Biochemist: The target is a DUF465 domain-containing protein from unclassified Acidobacteriota, possibly just one domain of it, and the binder is an antibody Fv.

Target sequence: MDRSLEELKQELIATNEEFSRLAKEHSEHKRRLEELYQHPHLSTANRVEEVNLKKRKLYLKDQMERILQKHKKEMVA

Starting design: VH: QVQLQQPGTELVNPGASLKMSCKTSGYTFTFWTMHWVKQTPGQGLEWIGAINLEEDEISYSQKFKGKATLTTDTSSSTAYMQLSSLTSEDSAVYYCARDRDTGMDYWGQGTSVTVSS VL: QIVLTQSPSSLAVSVGEKVTLSCKSSQSLNKNGRTLSDLAWYQQKSGRSPKLLLHWVFMRASGVPDRFTGSGSGTDFTLTISSVKAEDLAVYYCQQSNDDLYTFGGGTKLEIK

In silico complex, binder last:
């Protein structure tokens, strides 16, 4: 297990307001997806909701990745 | 720019083991899933297995359990696959491919493995 | 294990024609609470790595032209090329990823007359 990357993630959650907000929102969207899966109702509305939740979750993770990459480069410099 | 770099060709003896690499750059290695896929000449694509680095989970196709072993070195952003007890049936092209939960969007160029008889 | 059956195994068409490729799953890909199937399509040209075309049935990957569209649910899925170009000569594969176990279809070879 690479502890340096995990340590940076935990530090950013504690110290970086943007990263902390993104992590909370990502977890919330993951939870909402899990709830949708537990109460399935095949409809156009549910399919649209599932697509939108998956898109937003991915976007949030992409933003977290950008912040991590920026701070990892700054640590090496 | 996302890159997955694989050695082009491996020539190995029957009965040996081969550990091949997939060196990644241009993205956060530990955020996404890495897949390994076999393609025999003139045949289709076969999924071997995957390692989900974020969830620390490894899965294998039933056919490849005991044949393939997937590992990583996160400090070098490199994924590895080891094939054991090689036979001529293992001669194929082997791909690594990154998956961002939207399908395998970046593929290595493939390693062509030839098991000499 | 979920088996994906693609048809036809091969076909030849003229430039400008509409092509529909079939992928049928041995089990519904809407199981376990899913309303959206984790089904993808790949294009592979001779001597090259596969290229992702579509994911989540109908979502085009970056840079994929509008002529490629996907549809389907349950066990029946299609890839449609609305107006084939010469550059579309390739083998097309569908792939499912239900329950973190992945399988590919056998492929459909598209040839240009």
């Amino acid at each position: 297990m690479d502890r340096s990357l995990e340590e940076l993630k935990q530090e950013l959650i504690a110290t970086n307001e943007e990263f902390s907000r993104l992590a909370k929102e990502h977890s919330e969207h993951k939870r909402r997806l899990e709830e949708l899966y537990q109460h399935p109702h095949l409809s156009t509305a549910n399919r649209v909701e599932e697509v939108n939740l998956k898109k937003r979750k991915l976007y949030l993770k992409d933003q977290m990745e950008r912040i991590l990459q920026k701070h990892k480069k700054e640590m090496v410099a | 720019q996302v890159q997955l770099q694989q050695p082009g060709t491996e020539l190995v003896n029957p009965g040996a083991s081969l550990k091949m690499s997939c060196k990644t750059s241009g993205y956060t290695f530990t955020f996404w899933t890495m897949h390994w896929v076999k393609q025999t000449p003139g045949q289709g694509l076969e999924w071997i297995g995957a390692i989900n680095l974020e969830e620390d989970e490894i899965s294998y196709s039933q056919k490849f359990k005991g044949k393939a072993t997937l590992t990583t070195d996160t400090s070098s952003s490199t994924a590895y696959m080891q094939l054991s007890s090689l036979t001529s049936e293992d001669s194929a092209v082997y791909y690594c491919a990154r998956d961002r939960d939207t399908g395998m969007d970046y593929w290595g160029q493939g390693t062509s493995v030839t098991v000499s008889s | 294990q979920i088996v994906l059956t693609q048809s036809p195994s091969s076909l030849a068409v003229s430039v400008g024609e509409k092509v529909t490729l079939s992928c049928k799953s041995s089990q519904s890909l809407n199981k376990n609470g899913r309303t959206l199937s984790d089904l993808a399509w790949y294009q592979q040209k001779s001597g090259r790595s596969p290229k992702l075309l579509l994911h989540w049935v109908f979502m085009r990957a970056s840079g994929v032209p509008d002529r490629f569209t996907g549809s389907g649910s349950g066990t029946d899925f299609t890839l449609t090329i609305s107006s084939v170009k010469a550059e579309d000569l390739a083998v097309y594969y569908c792939q499912q990823s239900n329950d973190d176990l992945y399988t590919f279809g056998g492929g459909t070879k598209l040839e240009i007359k």

Where does the antibody sit?

Structural biologist: On a mostly helical surface that mixes charged side chains with leucines and other hydrophobic residues. Every structure and binding outcome here is computed rather than measured. HC and LC mark the antibody's heavy and light chains, each numbered sequentially; residues with neither label belong to the target.

Biochemist: How does serine in place of LC Arg34 look for binding?

Structural biologist: Unremarkable, with predicted binding about unchanged. In CDR-L1, the arginine rests against Tyr37 but lies near the similarly charged Lys54. Serine keeps the tyrosine contact, removes that charge and hydrogen-bonds to Glu50. The tidier chemistry brings no clear gain, so the starting sequence remains the working design.

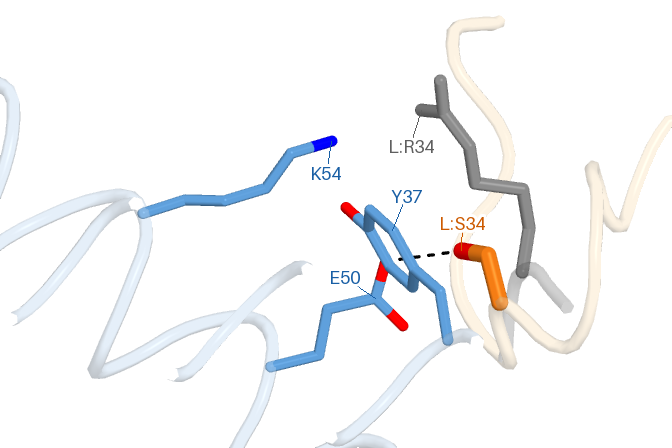
Serine (orange) in place of LC Arg34 (gray), with target residues Tyr37, Glu50 and Lys54 (blue). The close-ups each come from a single predicted structure, whose polar contacts are dashed; the text follows the consensus of the predictions, so the two can differ.

Biochemist: How would you categorise valine in place of HC Arg100: affinity-enhancing, reducing or neutral?

Structural biologist: Affinity-reducing, by prediction. This CDR-H3 arginine forms a salt bridge with Asp62, which valine cannot make. Losing it may be the cost, though the mutant has no reliable pose to confirm that. Arginine stays.

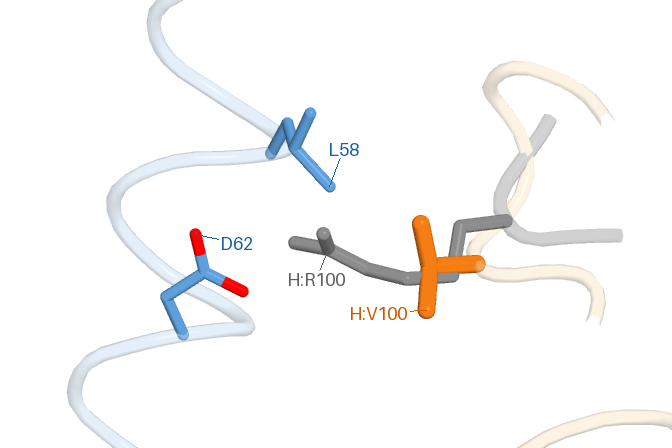
Valine in place of HC Arg100, with target Leu58 and Asp62.

Biochemist: Does lysine in place of HC Phe31 hurt binding?

Structural biologist: Yes, predicted binding suffers badly. The CDR-H1 phenylalanine nestles against Lys61, Met64, Glu65 and Leu68, and its backbone hydrogen-bonds to Lys61. The mutant cannot be placed with confidence, but a flexible, positive side chain is probably a poor substitute for a ring covering that much nonpolar surface. Phenylalanine stays.

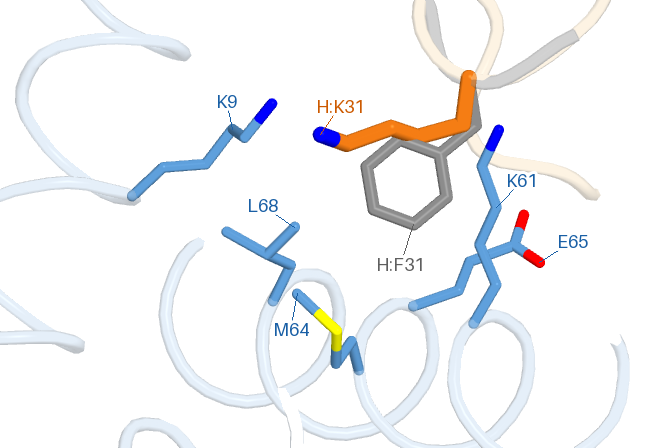
Lysine in place of HC Phe31, overlaid on the earlier design's pose, with target Lys9, Lys61, Met64, Glu65 and Leu68.

Biochemist: Should I expect serine in place of LC Gly33 to leave binding intact, or change it?

Structural biologist: Expect it intact. This CDR-L1 glycine only grazes the target's Leu36, Tyr37 and Pro40. Serine sits more fully against the last two, but the extra contact brings no evident advantage and is not kept.

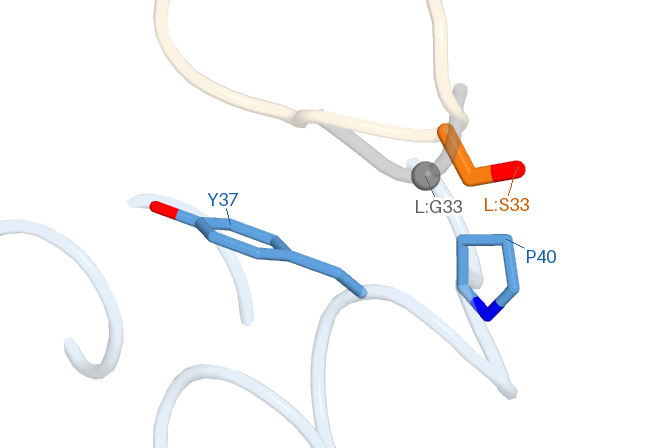
Serine in place of LC Gly33, with target Tyr37 and Pro40.

Biochemist: Give a verdict on tyrosine in place of HC Thr28 with asparagine in place of HC Trp32: tighter, looser or the same?

Structural biologist: About the same, as modelled. In CDR-H1, threonine's side chain hydrogen-bonds to Glu65 and Gln69. Tyrosine instead bonds to the Leu5 backbone and lies against Leu5, Leu68 and Lys72, keeping the backbone bond to Glu65. Asparagine gives up tryptophan's packing with Leu58 and Lys61. Meanwhile HC Thr102 and LC Trp56 reach Leu58, and HC Arg100 gains a salt bridge to Glu65. Gains and losses plausibly cancel, and neither mutation is adopted.

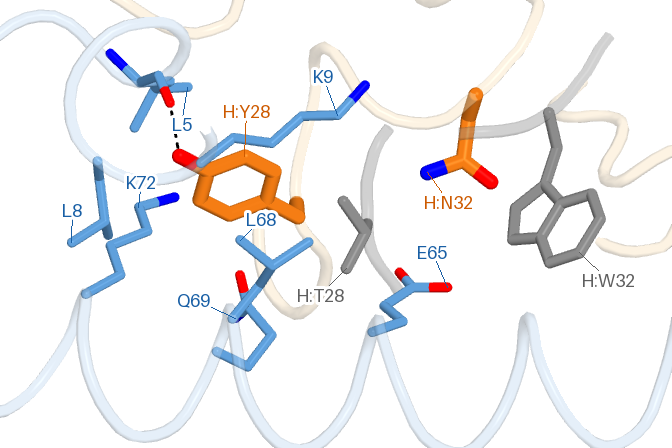
Tyrosine in place of HC Thr28 and asparagine in place of HC Trp32, with target residues including Leu5, Glu65, Leu68 and Gln69.

Biochemist: What is the impact on binding strength of serine in place of HC Arg100 plus alanine in place of LC Thr35?

Structural biologist: Computed binding strength decreases. Serine cannot form the Asp62 salt bridge, while alanine trims a CDR-L1 threonine that touches Leu42 and Arg47 and hydrogen-bonds to Glu50. The mutant's pose is uncertain, and this pair alone cannot apportion the blame. It is dropped.

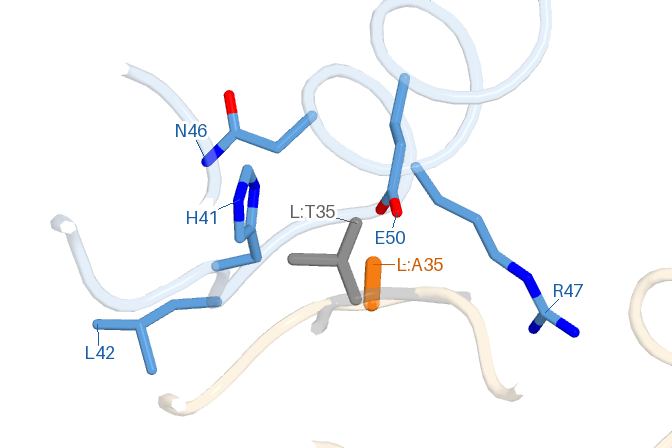
Alanine in place of LC Thr35, with target His41, Leu42, Asn46, Arg47 and Glu50.

Biochemist: How does arginine in place of LC Gly33 look, together with phenylalanine in place of LC Trp56?

Structural biologist: Poor; predicted binding deteriorates. The CDR-L2 tryptophan leans on Lys54, and a smaller ring might cover it less well. Arginine adds bulk and charge where there was no side chain. With no trustworthy pose, either explanation is conjecture. The working design stands.

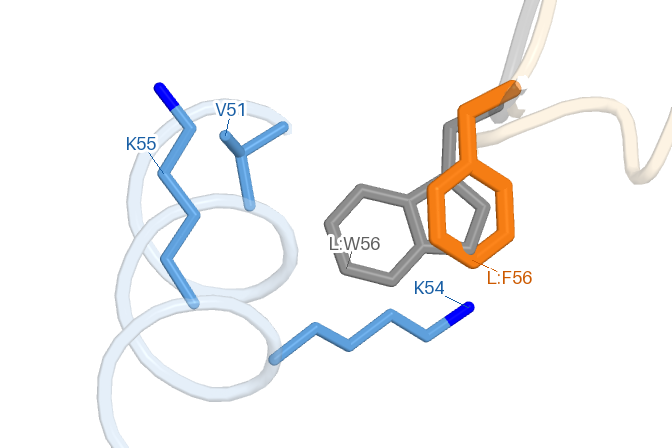
Phenylalanine in place of LC Trp56, with target Val51, Lys54 and Lys55.

Biochemist: Is isoleucine in place of HC Thr102 affinity-enhancing, reducing or neutral?

Structural biologist: Affinity-enhancing in the prediction, so this becomes the working design. Both CDR-H3 side chains merely brush Leu58, and local contacts do not explain the gain. Isoleucine may suit a leucine neighbour better than a hydroxyl does. Elsewhere, HC Phe31 and HC Glu54 now press against Leu5, suggesting a shift in fit.

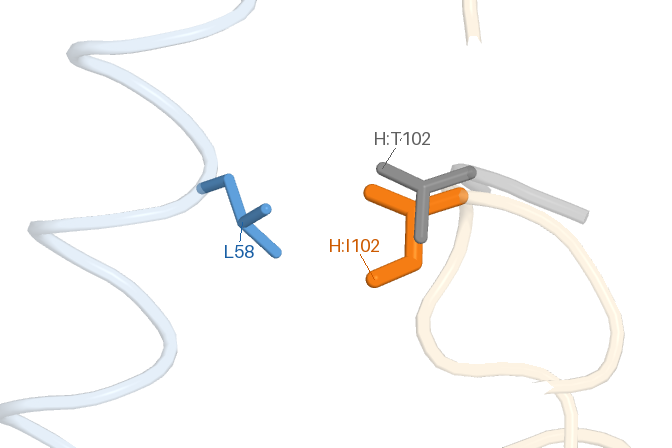
Isoleucine in place of HC Thr102, with target Leu58.

Biochemist: Does alanine in place of LC Thr35, with glutamate in place of LC Asn98, hurt binding?

Structural biologist: No, modelled binding is essentially unchanged. In the working design, threonine touches Leu42 and Asn46 and hydrogen-bonds to Glu50 and the Asn46 backbone. Alanine loses the side-chain bonds but fits against Asn46 and Arg47, retaining its backbone bond to Glu50. The hydroxyl therefore seems dispensable. Neither residue at LC 98, in CDR-L3, steadily contacts the target. The pair is set aside.

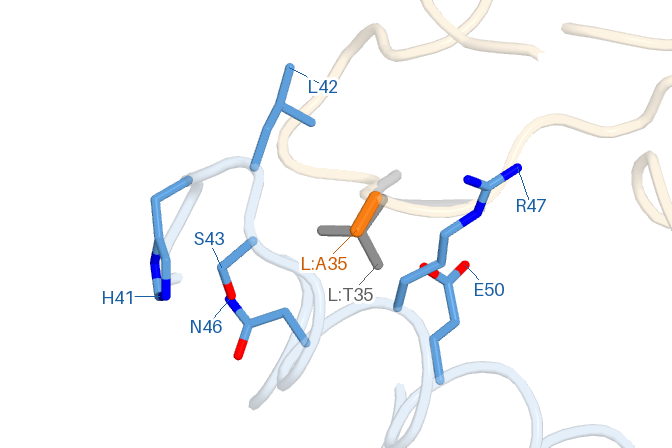
Alanine in place of LC Thr35, with target residues including Leu42, Ser43, Asn46, Arg47 and Glu50.

Biochemist: Should alanine in place of both HC Thr30 and LC Thr35 leave binding intact, or change it?

Structural biologist: Change it for the better, by prediction, and both join the working design. In CDR-H1, HC Thr30 hardly reaches Leu5, whereas alanine settles against it, a reasonable match of methyl group and leucine. LC Ala35 again meets Asn46 and Arg47 and holds Glu50 through its backbone. The previous mutant makes HC Ala30 a tempting explanation, but neither mutation is seen alone.

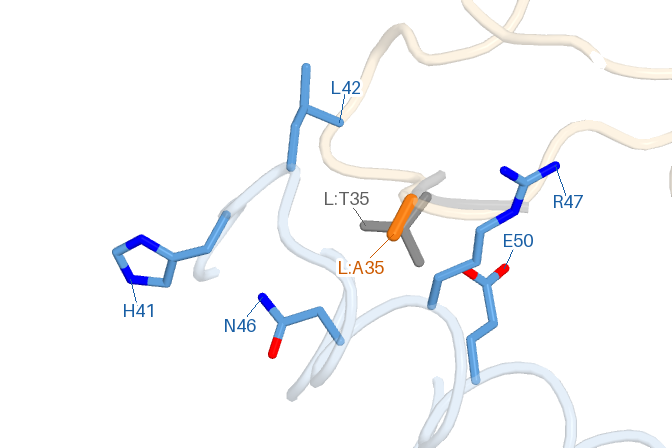
Alanine in place of LC Thr35, with target His41, Leu42, Asn46, Arg47 and Glu50.

Biochemist: Your verdict on glycine in place of LC Asn32: tighter, looser or the same?

Structural biologist: The same, as computed. Both residues only skim Tyr37, so this CDR-L1 side chain apparently contributes little. Asparagine stays.

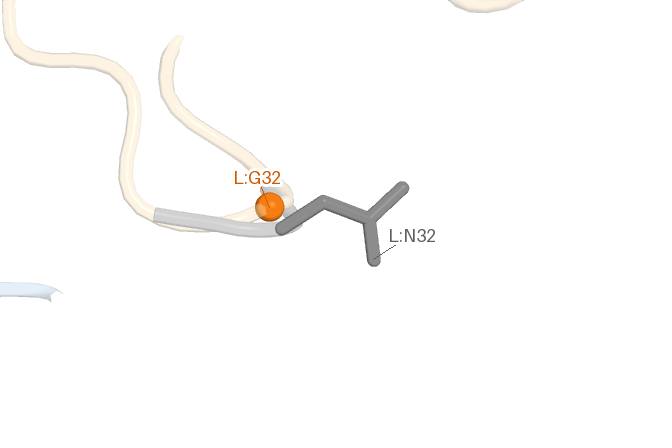
Glycine in place of LC Asn32, with no target residue close enough to draw.

Biochemist: Identify the impact of glycine in place of HC Asp101 with glutamate in place of LC Asn98.

Structural biologist: Predicted binding strength increases, and both are carried forward. The CDR-H3 aspartate has only glancing contact with Lys61, and neither new residue steadily touches the target. The changes lie elsewhere: HC Phe31 gains packing with Leu68, HC Ile102 with Leu58, and LC Leu36 with Lys54. HC Thr28 loses packing with Glu65, HC Trp32 loses Leu58, and LC Leu36 loses its backbone bond to Glu50. Perhaps glycine's flexibility lets the interface resettle, but the credit belongs to the pair.

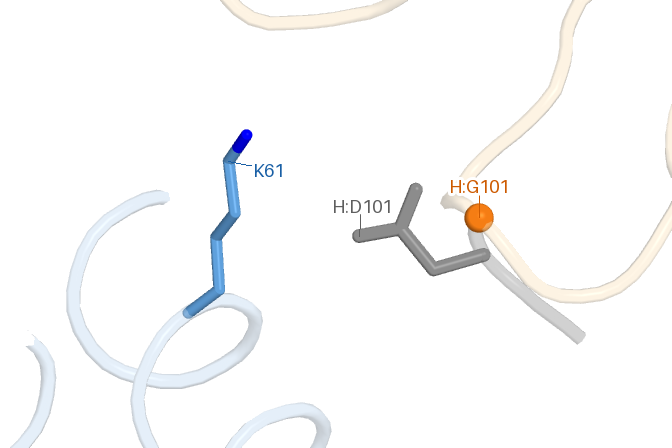
Glycine in place of HC Asp101, with target Lys61.

Biochemist: How do glycine in place of LC Asn32 and aspartate in place of LC Met59 look?

Structural biologist: Unremarkable; expected binding is much the same. The CDR-L2 methionine lies along Lys55, and aspartate forms a salt bridge with it instead. Lysine offers both a hydrocarbon stem and a charged tip, so these may be comparable ways to engage it. Glycine remains peripheral, near Pro40, and HC Phe31 picks up Lys9. Neither mutation is kept.

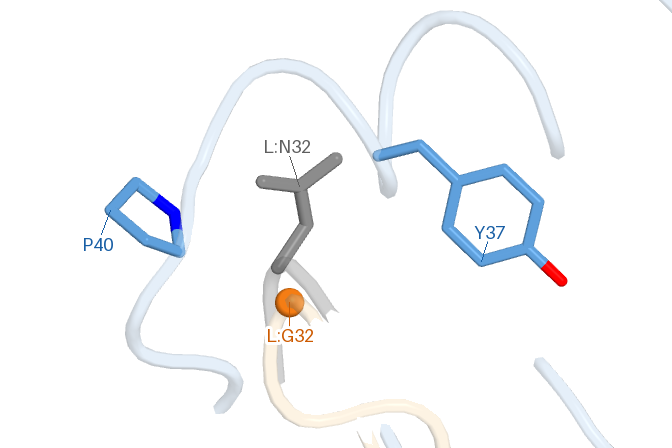
Glycine in place of LC Asn32, with target Tyr37 and Pro40.

Biochemist: Categorise alanine in place of HC Asp105, again with glycine in place of LC Asn32.

Structural biologist: Affinity-neutral in the model, so the working design stands. HC 105, in CDR-H3, makes no lasting target contact either way, and glycine just brushes Pro40. The salt bridge from LC Asp38 to Lys54 disappears, which suggests it is not essential here.

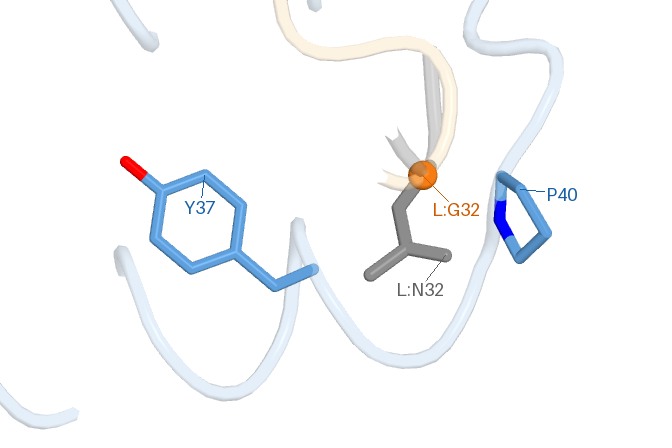
Glycine in place of LC Asn32, shown with target Tyr37 and Pro40.

Biochemist: Does serine in place of HC Arg100 hurt when paired with glycine in place of LC Asn32?

Structural biologist: No, predicted binding is essentially unchanged. The Asp62 salt bridge goes, leaving serine in faint contact with Leu58, while glycine stays at the edge. Earlier mutants lacking this arginine fare worse, so the present interface may depend on it less. Without a gain, the pair is not adopted.

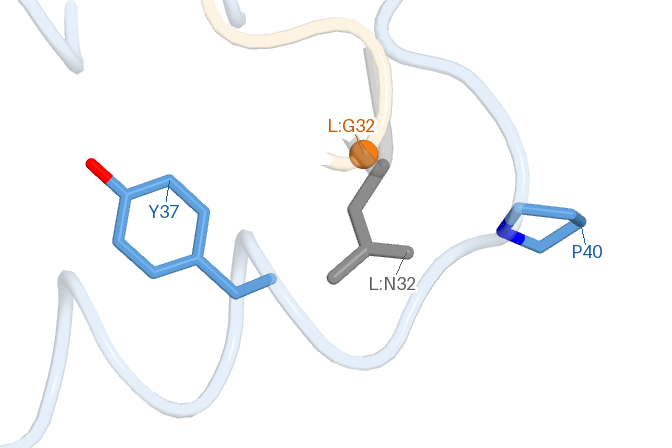
Glycine in place of LC Asn32, near target Tyr37 and Pro40.

Biochemist: Should I expect a change from serine in place of HC Tyr27 with glutamine in place of LC Gly33?

Structural biologist: Expect a change for the worse. At HC 27, in CDR-H1, both residues scarcely meet Glu65 and Gln69. At LC 33, glycine's backbone hydrogen bond to Arg47 gives way to one from glutamine. Those contacts do not explain the loss. Tyrosine might support its own loop, or glutamine might fit poorly. Both mutations are dropped.

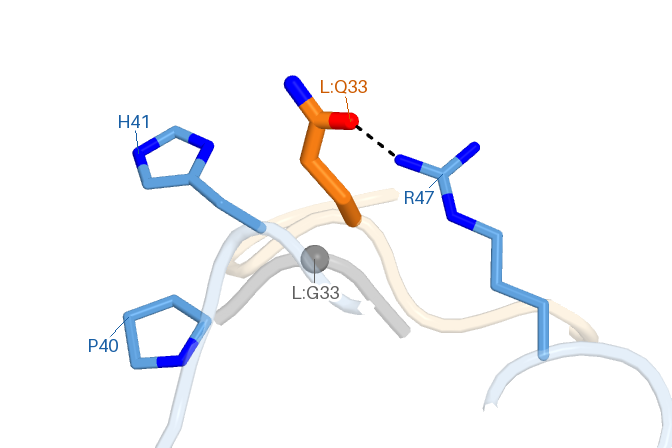
Glutamine in place of LC Gly33, with target Pro40, His41 and Arg47.

Biochemist: Tighter, looser or the same with alanine in place of LC Ser37 and proline in place of LC Leu101?

Structural biologist: The same, by prediction. These CDR-L1 and CDR-L3 positions have no consistent target contact before or after, which probably explains the indifference. Neither mutation is retained.

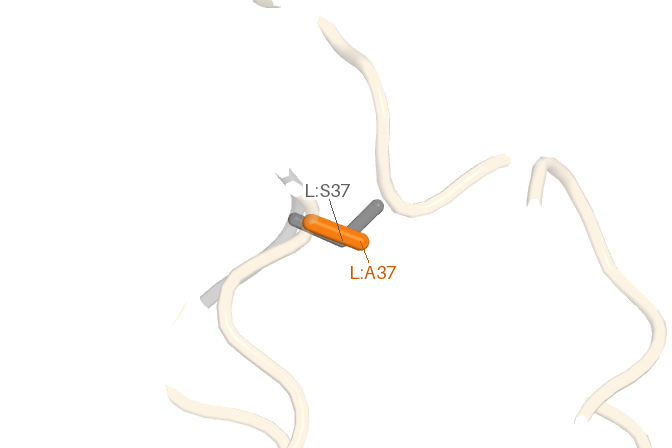
Alanine in place of LC Ser37, with no target residue near enough to show.

Biochemist: What impact do aspartate in place of LC Asn32 and phenylalanine in place of LC Met59 have?

Structural biologist: Computed binding strength is largely unaffected. Asparagine lightly touches Tyr37, His39 and Pro40, and aspartate only Pro40. Phenylalanine rests on Lys55 as methionine does, apparently an even exchange. The working design is unchanged.

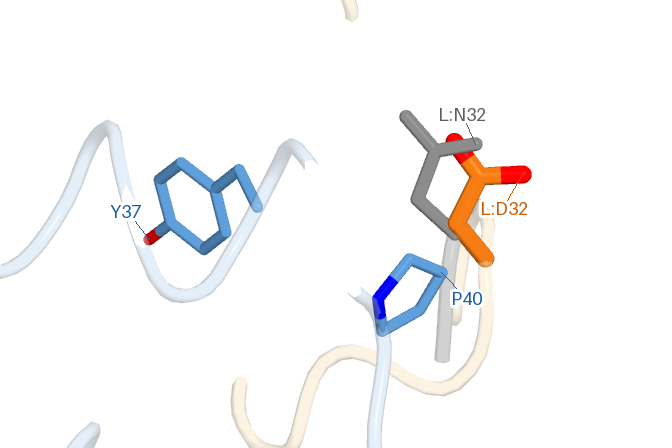
Aspartate in place of LC Asn32, with target Tyr37 and Pro40.

Biochemist: Which design comes out best overall?

Structural biologist: The one carrying HC Ala30, HC Gly101, HC Ile102, LC Ala35 and LC Glu98. Its predicted binding is far better than the starting design's, with moderate confidence in the modelled interface.

Final design: VH: QVQLQQPGTELVNPGASLKMSCKTSGYTFAFWTMHWVKQTPGQGLEWIGAINLEEDEISYSQKFKGKATLTTDTSSSTAYMQLSSLTSEDSAVYYCARDRGIGMDYWGQGTSVTVSS VL: QIVLTQSPSSLAVSVGEKVTLSCKSSQSLNKNGRALSDLAWYQQKSGRSPKLLLHWVFMRASGVPDRFTGSGSGTDFTLTISSVKAEDLAVYYCQQSEDDLYTFGGGTKLEIK

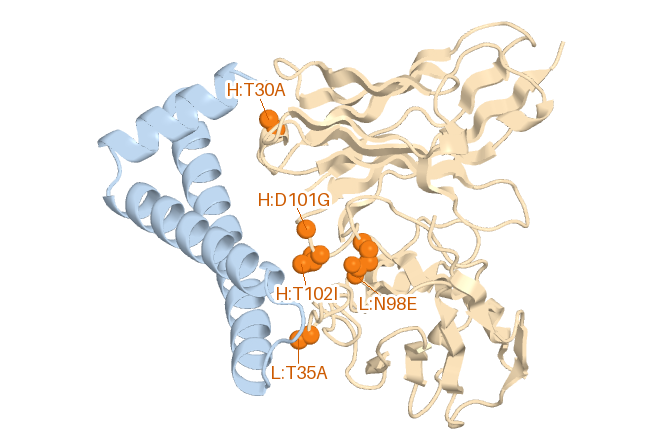
The final complex, with the target pale blue, the binder pale orange and side chains that differ from the start as orange spheres.

Biochemist: So what does this target want from a binder?

Structural biologist: The predictions favor nonpolar cover for its helical surface. The clearest case is the aromatic ring of HC Phe31, against Leu5, Lys61, Met64, Glu65 and Leu68. They also favor hydrophobic isoleucine at HC 102, beside Leu58. Small alanines at HC 30 and LC 35 are supported as a pair, as are HC Gly101 and LC Glu98.

Polar contacts surround that core in the model. HC Thr28 and HC Trp32 hydrogen-bond to Glu65, HC Glu54 pairs with Lys9 and Lys61, and HC Arg100 with Asp62. On the light chain, backbone bonds hold Arg47 and Glu50, while LC Leu36, LC Asp38 and LC Trp56 gather around Lys54. LC 32 and LC 59 accept varied chemistry.

The predictions argue most strongly against lysine at HC 31. They suggest keeping arginine at HC 100, although its value depends on context, and keeping LC 33 small. Longer side chains there appear only in unfavorable pairs that also replace LC Trp56 or HC Tyr27, so those aromatics are safer left alone too.